# A helical minibinder against a Parabacteroides HU protein

The surface covered by the binder was mostly helical, with hydrophobic and aromatic side chains set among acidic ones, and extended to a separate patch bearing an aspartate, a proline and a methionine. It belonged to an HU family DNA-binding protein from Parabacteroides, which the 85-residue minibinder met with two helices.

Target sequence: MPLKYRIVLKKDMSKGAAQGAQLYYGQIRSMEKTSFKKLCKLVSGYCTAKAGEVELVIDGLIYVLCMLLESGNVIQMGEFGNFRMVAGSKGSKTLKDFDPMMFKKPRIVFTPGAMLRQLISEASYDRLDPFSAATDRKSNNPLLP

Starting binder: GLEERIAFYRNLLAAHQQIERDIEEMIRENRRAARRYRREYGPNPEAARKFAAKERLLKRWLSGIRGLIRRVERLLRAAIRAYNQ

Here is the predicted structure of the unmutated complex.
Amino acid sequence: MPLKYRIVLKKDMSKGAAQGAQLYYGQIRSMEKTSFKKLCKLVSGYCTAKAGEVELVIDGLIYVLCMLLESGNVIQMGEFGNFRMVAGSKGSKTLKDFDPMMFKKPRIVFTPGAMLRQLISEASYDRLDPFSAATDRKSNNPLLP
Amino acid sequence: GLEERIAFYRNLLAAHQQIERDIEEMIRENRRAARRYRREYGPNPEAARKFAAKERLLKRWLSGIRGLIRRVERLLRAAIRAYNQ
């Protein structure tokens, strides 16, 4: 449930820091990956669609999103957020000298919606302890009843 | 029931078939864009490679959606058979 982190020691890069000075920083750690198949199975538990049907809908959605982004549309997904394709370009001195090859590599930008912003604003943190994971599994496992 | 599931698969099939037609048009449009670029800016190997790469990508999308269409068709046929028993 909480974000998991560890403490790391890194060079102090602030102005005026002494040579070789160091600071302790938190580093977020990703614990596990949820596969696409597992995601579809979880979603099927909240609706009447079977996991395979959820997969078919999402696969179709991906094509629709790609086609709309290719056409320069902003995709509005409600409380989830929005997607858009953006690119910068090199400059030309005159209008007639501009060539579409002057565009830089585009990127897809996701902007979280209200529901995901609230998740971010209410984030909580739990420190990983390598010794606690090995030595304390009998007494404290959040997956146990 | 089975009637609602058949209707769901018919609607999904129609949607996927529309996606297929749209991708086919995107391929045609990309080819037209390549010809327009060459007319306006002259031959350019980097631009030609980008248009060719986009065609290959769109053909992969086309193959993918056709696979999905076959999967939905099988599910629809199975649902119709079950309903008629």

All structures and outcomes were computed rather than measured, so the predicted effects on binding may be mistaken. Each step altered the current lead, initially the starting binder, and substitutions always refer to binder positions.

## Around target Tyr63, Asp99 and Glu70

In step 1, I65W with R71I likely made a much looser binder than the current lead, by prediction. Binder Ile65 had rested on target Tyr63, while binder Arg71 had formed salt bridges with target Glu55 and Asp59. The variant could not be placed reliably on the target. Added bulk, lost charge pairing or both may have been responsible.

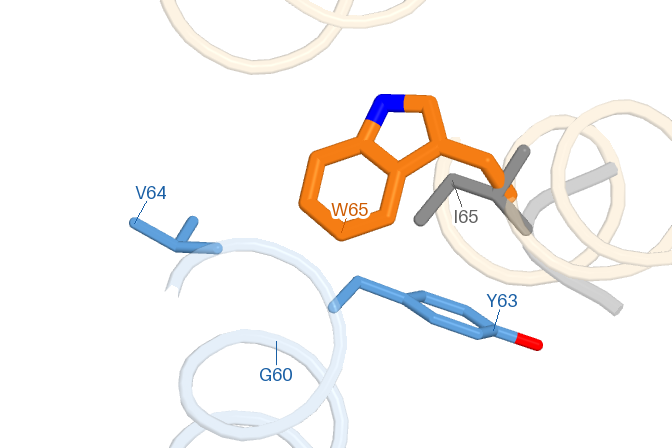
I65W beside target Gly60, Tyr63 and Val64, with the old side chain gray, the new one orange and target residues blue, as in all close-ups. In every panel, a dashed line is a polar contact in that particular model; the text follows the consensus of the predictions, so the two can differ.

In step 2, L12M with Y37Q lowered predicted binding. Binder Met12 still touched target Leu56, as leucine had. Binder Gln37 kept the tyrosine's hydrogen bond to target Asp99 but lost its packing against Asp99 and Met101, suggesting that a polar tip could not replace a ring. The starting binder remained the lead.

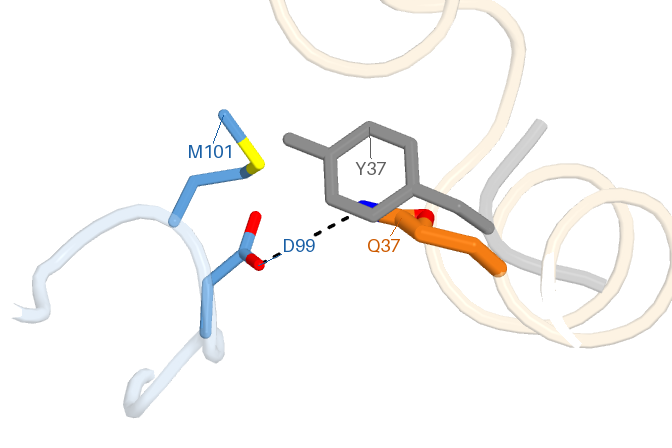
Y37Q beside target Asp99 and Met101.

In step 3, M26F with L58F rendered the binder more potent in the model. Binder Phe26 retained the methionine's contacts with target Met67 and Glu70, and binder Phe58 reached Glu70, where leucine had made no lasting contact. The broad rings may have covered this surface more fully, although their contributions were not separated. Both were carried forward in the new lead.

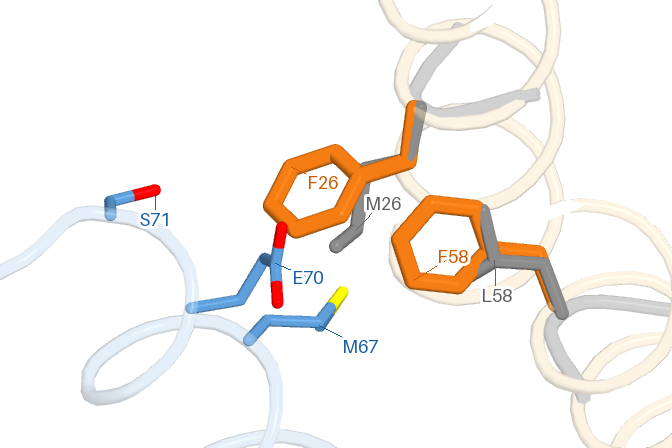
M26F and L58F beside target Met67, Glu70 and Ser71.

In step 4, Y41F was predicted to make a far looser binder than the current lead. Binder Tyr41 had lain against target Asp99 and Pro100, whereas phenylalanine only grazed target Tyr5. The deleted hydroxyl may have helped position the ring, since Tyr41 had hydrogen-bonded to the target's Phe98 backbone in the starting design.

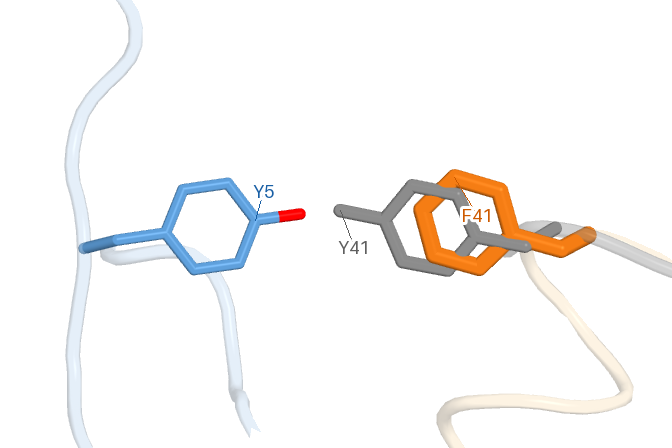
Y41F near target Tyr5, with the old binder laid onto the new pose.

In step 5, I19F with W61K sharply lowered expected binding, and no trustworthy complex emerged. Binder Ile19 had fitted against target Gly60, Tyr63, Val64 and Met67, and binder Trp61 against Tyr63 and Cys66. Phenylalanine may have crowded this hydrophobic center, or charged lysine may have been a poor substitute for the indole.

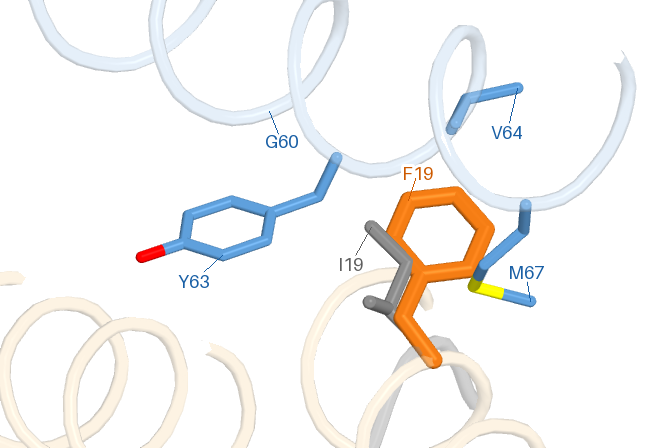
I19F beside target Gly60, Tyr63, Val64 and Met67.

## Near target Met101 and Leu56

In step 6, L12F with Y37F left the binder much less potent than the current lead, according to the prediction. Binder Phe12 touched target Val57 as well as Leu56. Binder Phe37 lay on target Pro100 and Met101 but could not hydrogen-bond to Asp99. Binder Phe8 and Ile19 also lost contacts, hinting at a wider shift that either substitution could have caused.

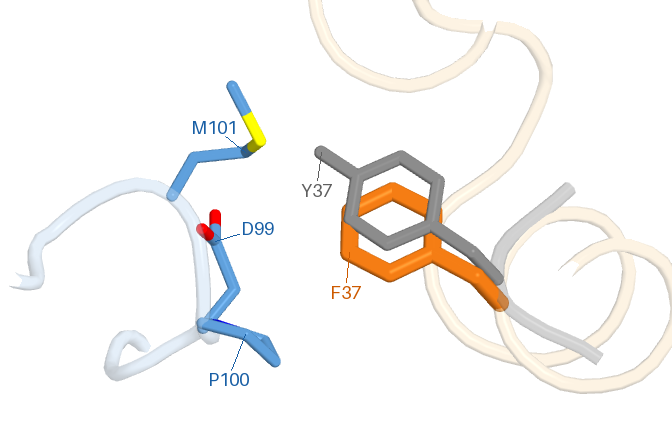
Y37F beside target Asp99, Pro100 and Met101.

In step 7, K50R likely made the binder neither tighter nor looser in the model, and it was not kept. Arginine leaned on target Met101 just as lysine had, probably because both offer a long aliphatic stem.

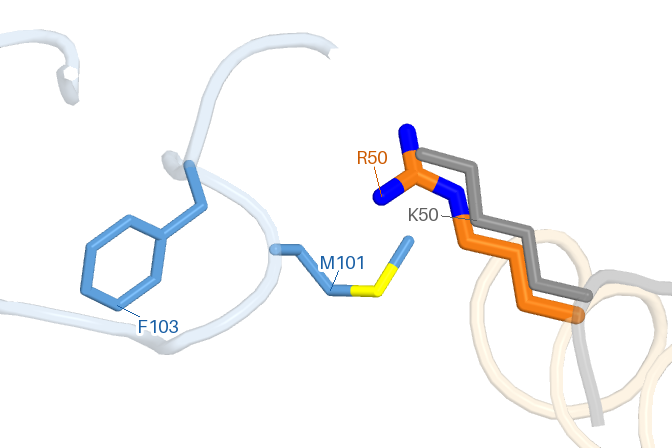
K50R beside target Met101 and Phe103.

In step 8, H16F raised predicted binding. Binder His16 had only brushed target Leu56 and Gly60, whereas phenylalanine settled against both. Glycine leaves an opening on a helix surface, which a flat nonpolar ring plausibly filled. Although binder Ile19 lost its own contact with Gly60, this design became the lead.

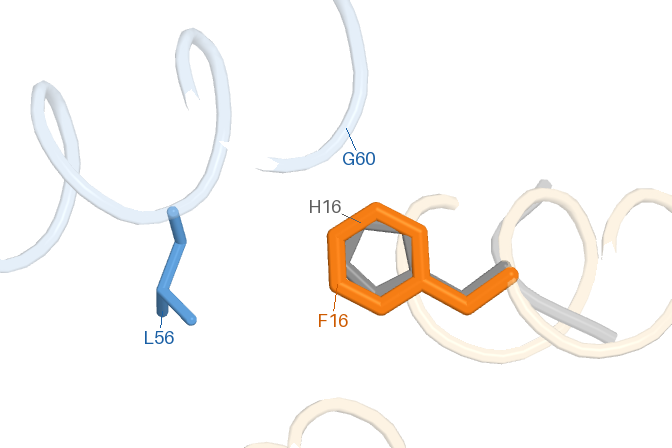
H16F beside target Leu56 and Gly60.

In step 9, F16Q rendered the binder far less potent in the model. Glutamine made no persistent contact where the ring had covered target Leu56 and Gly60. Together with the histidine result, this suggested that the site preferred a nonpolar surface to a polar group. Phe16 stayed.

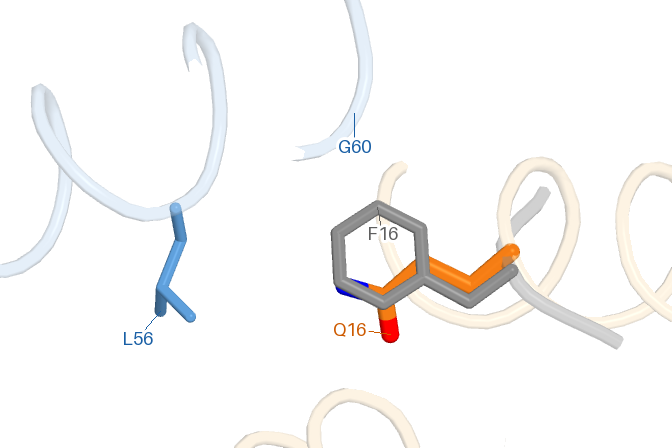
F16Q beside target Leu56 and Gly60.

## Along the target helix and out to Asp99

In step 10, R5H was predicted to bind about as tightly as the current lead and was not adopted. Binder Arg5 had formed a salt bridge with target Glu53 while lying against the like-charged target Lys50. Histidine hydrogen-bonded to Glu53 instead, so weaker attraction may have been offset by less repulsion. Binder Ile23 also gained contact with target Tyr63.

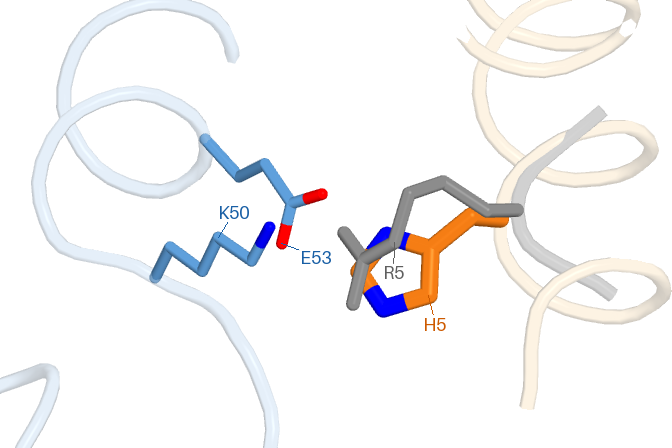
R5H beside target Lys50 and Glu53.

In step 11, I19A with F58L lowered computed binding. Binder Ala19 scarcely reached target Met67, where isoleucine had covered Tyr63, Val64 and Met67. Restoring binder Leu58 gave up the contact with target Glu70. Both substitutions removed hydrophobic surface, and a new contact between binder Ile23 and target Met67 apparently did not compensate.

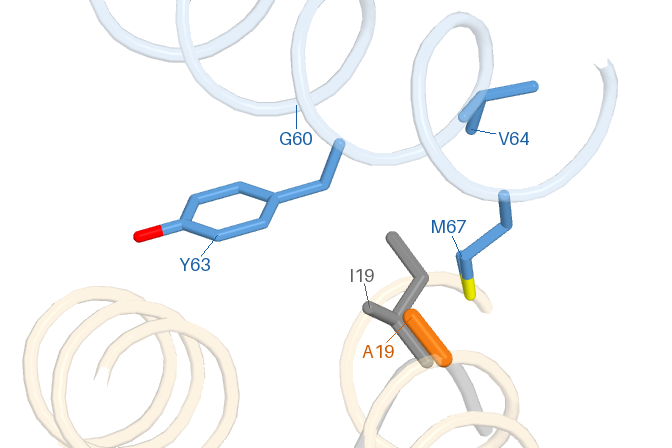
I19A beside target Gly60, Tyr63, Val64 and Met67.

In step 12, Y37Q alone left the binder less potent than the current lead, by prediction. This time glutamine held no stable contact with the target, and binder Tyr41 also came away from target Asp99 and Pro100. The ring of binder Tyr37 therefore seemed to support its neighbor as well as covering target Met101.

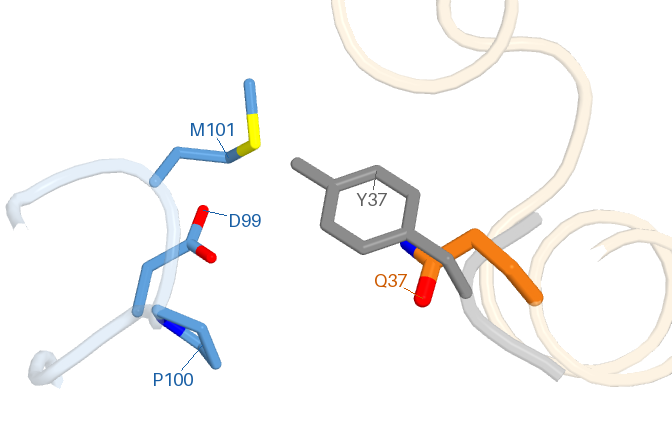
Y37Q beside target Asp99, Pro100 and Met101.

In step 13, F8K with L68G was expected to make a much looser binder. Binder Lys8 lost the ring's contacts with target Glu53 and Val57. Binder Gly68 merely skimmed target Leu56, whereas leucine had pressed against Asp59 and Tyr63. Either loss could have mattered, and glycine may also have destabilized the binder's helix.

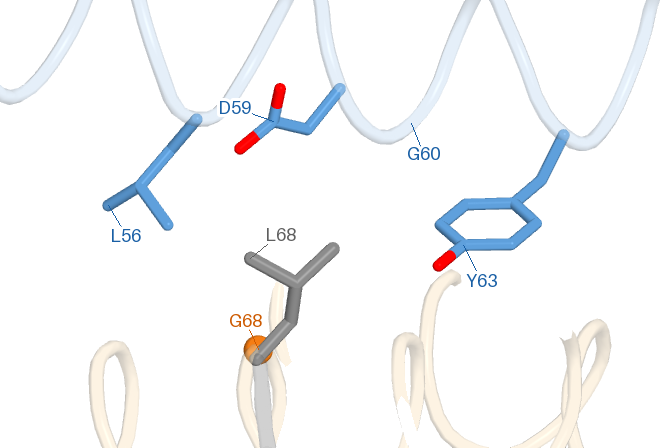
L68G beside target Leu56, Asp59, Gly60 and Tyr63.

In step 14, Y37Q with L68M greatly lowered predicted binding. Binder Gln37 made only glancing contact with target Asp99, Pro100 and Met101, while binder Met68 kept leucine's partners, target Asp59 and Tyr63. The drop exceeded that for Y37Q alone, suggesting an added cost from methionine that its contacts did not explain.

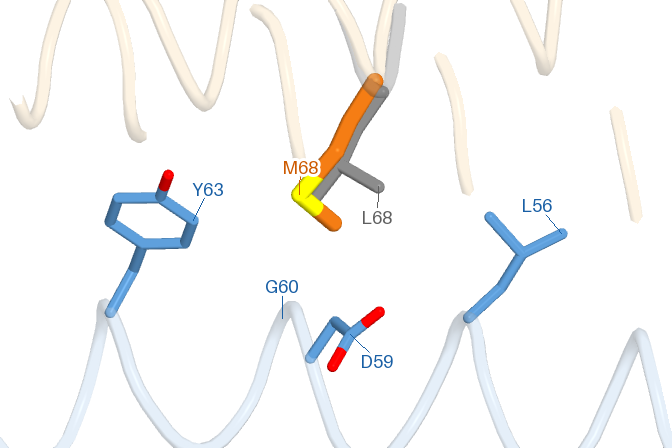
L68M beside target Leu56, Asp59, Gly60 and Tyr63.

## Around target Glu70 and Glu53

In step 15, K54L left the binder about equally potent in the model and was not kept. Binder Lys54 had packed against target Glu70 and formed a salt bridge with it, while leucine hardly touched it. That charge pair seemed dispensable, perhaps because water competed for both partners.

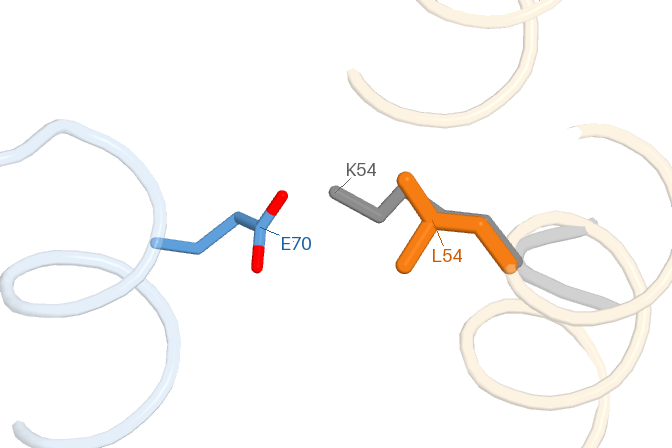
K54L beside target Glu70.

In step 16, R5K was predicted to make the binder neither tighter nor looser, so the lead was unchanged. Lysine preserved both the salt bridge to target Glu53 and the nearness to the positive target Lys50, though not the packing against it. As with histidine, a polar partner for Glu53 appeared sufficient.

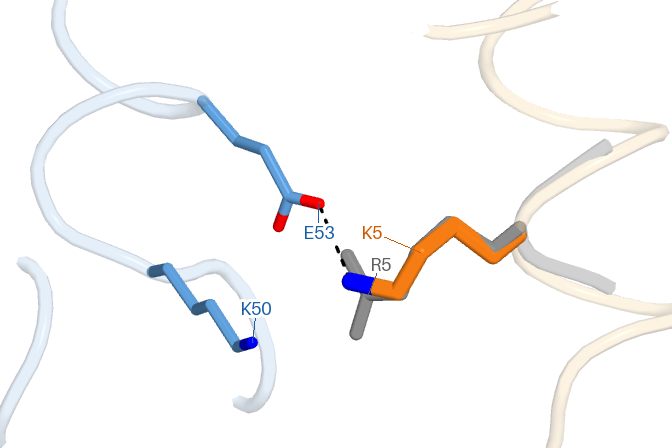
R5K beside target Lys50 and Glu53.

In step 17, F8R with A47W steeply lowered modelled binding. Binder Arg8 exchanged packing on target Glu53 and Val57 for a salt bridge to Glu53, and binder Trp47 touched target Pro100 in addition to Met101. Meanwhile binder Leu12, Ile19 and Asp22 lost contacts along the target helix. Either substitution may have disturbed the overall fit, outweighing the local gains.

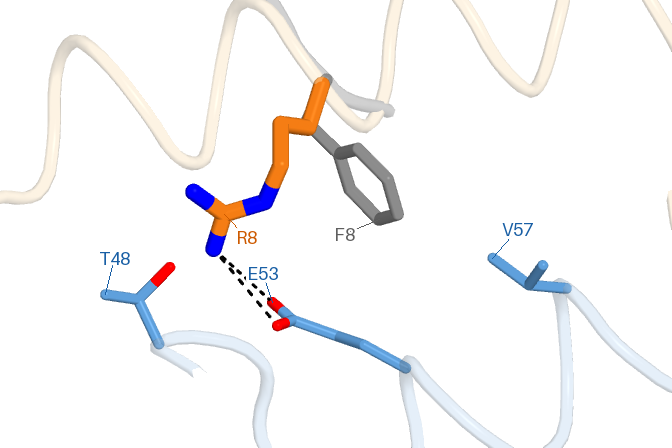
F8R beside target Thr48, Glu53 and Val57.

In step 18, K54H with I65Y rendered the binder far less potent than the current lead, as computed. Binder His54 replaced the salt bridge to target Glu70 with a hydrogen bond. Binder Tyr65 still touched target Tyr63 but lost the backbone hydrogen bond to it, and binder Phe8 and Ile19 lost packing. Since position 54 had tolerated leucine, bulk at 65 was the likelier cause, though it was never tested alone.

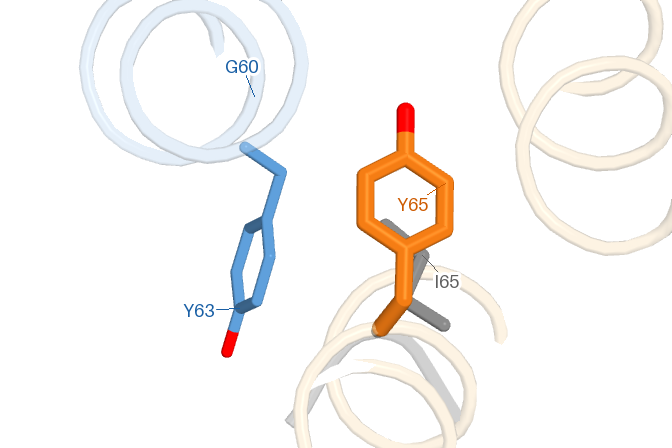
I65Y beside target Gly60 and Tyr63.

## What the target favored

The best design was the lead from step 8, carrying H16F, M26F and L58F. It was predicted to bind far better than the starting binder, with a confidently modelled interface.

Final binder: GLEERIAFYRNLLAAFQQIERDIEEFIRENRRAARRYRREYGPNPEAARKFAAKERLFKRWLSGIRGLIRRVERLLRAAIRAYNQ

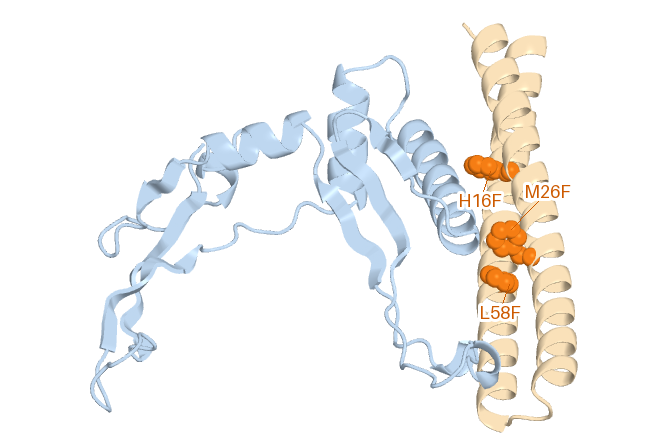
The whole final complex, with the target pale blue, the binder pale orange and side chains that differ from the start as orange spheres.

The predictions favored continuous hydrophobic cover along the target helix. The clearest case was binder Phe16 over target Leu56 and Gly60, with Phe26 and Phe58 jointly helping near target Met67 and Glu70. They also favored keeping binder Phe8 on target Val57, and binder Ile19, Trp61, Ile65 and Leu68 around target Tyr63, although that evidence came from paired substitutions.

At the target patch from Phe98 to Met101, the predictions favored tyrosine at binder positions 37 and 41, each supplying a ring and a hydroxyl. Binder positions 5, 50 and 54 were more tolerant, while Arg71, paired with target Glu55, was never changed alone.

The changes to avoid, by these predictions, were glutamine at binder 16 or 37 and loss of the hydroxyl at 41. Charged residues at 8 or 61, large rings at 19 or 65, and small residues at 19 or 68 appeared only in paired substitutions that fared worse, and so called for caution.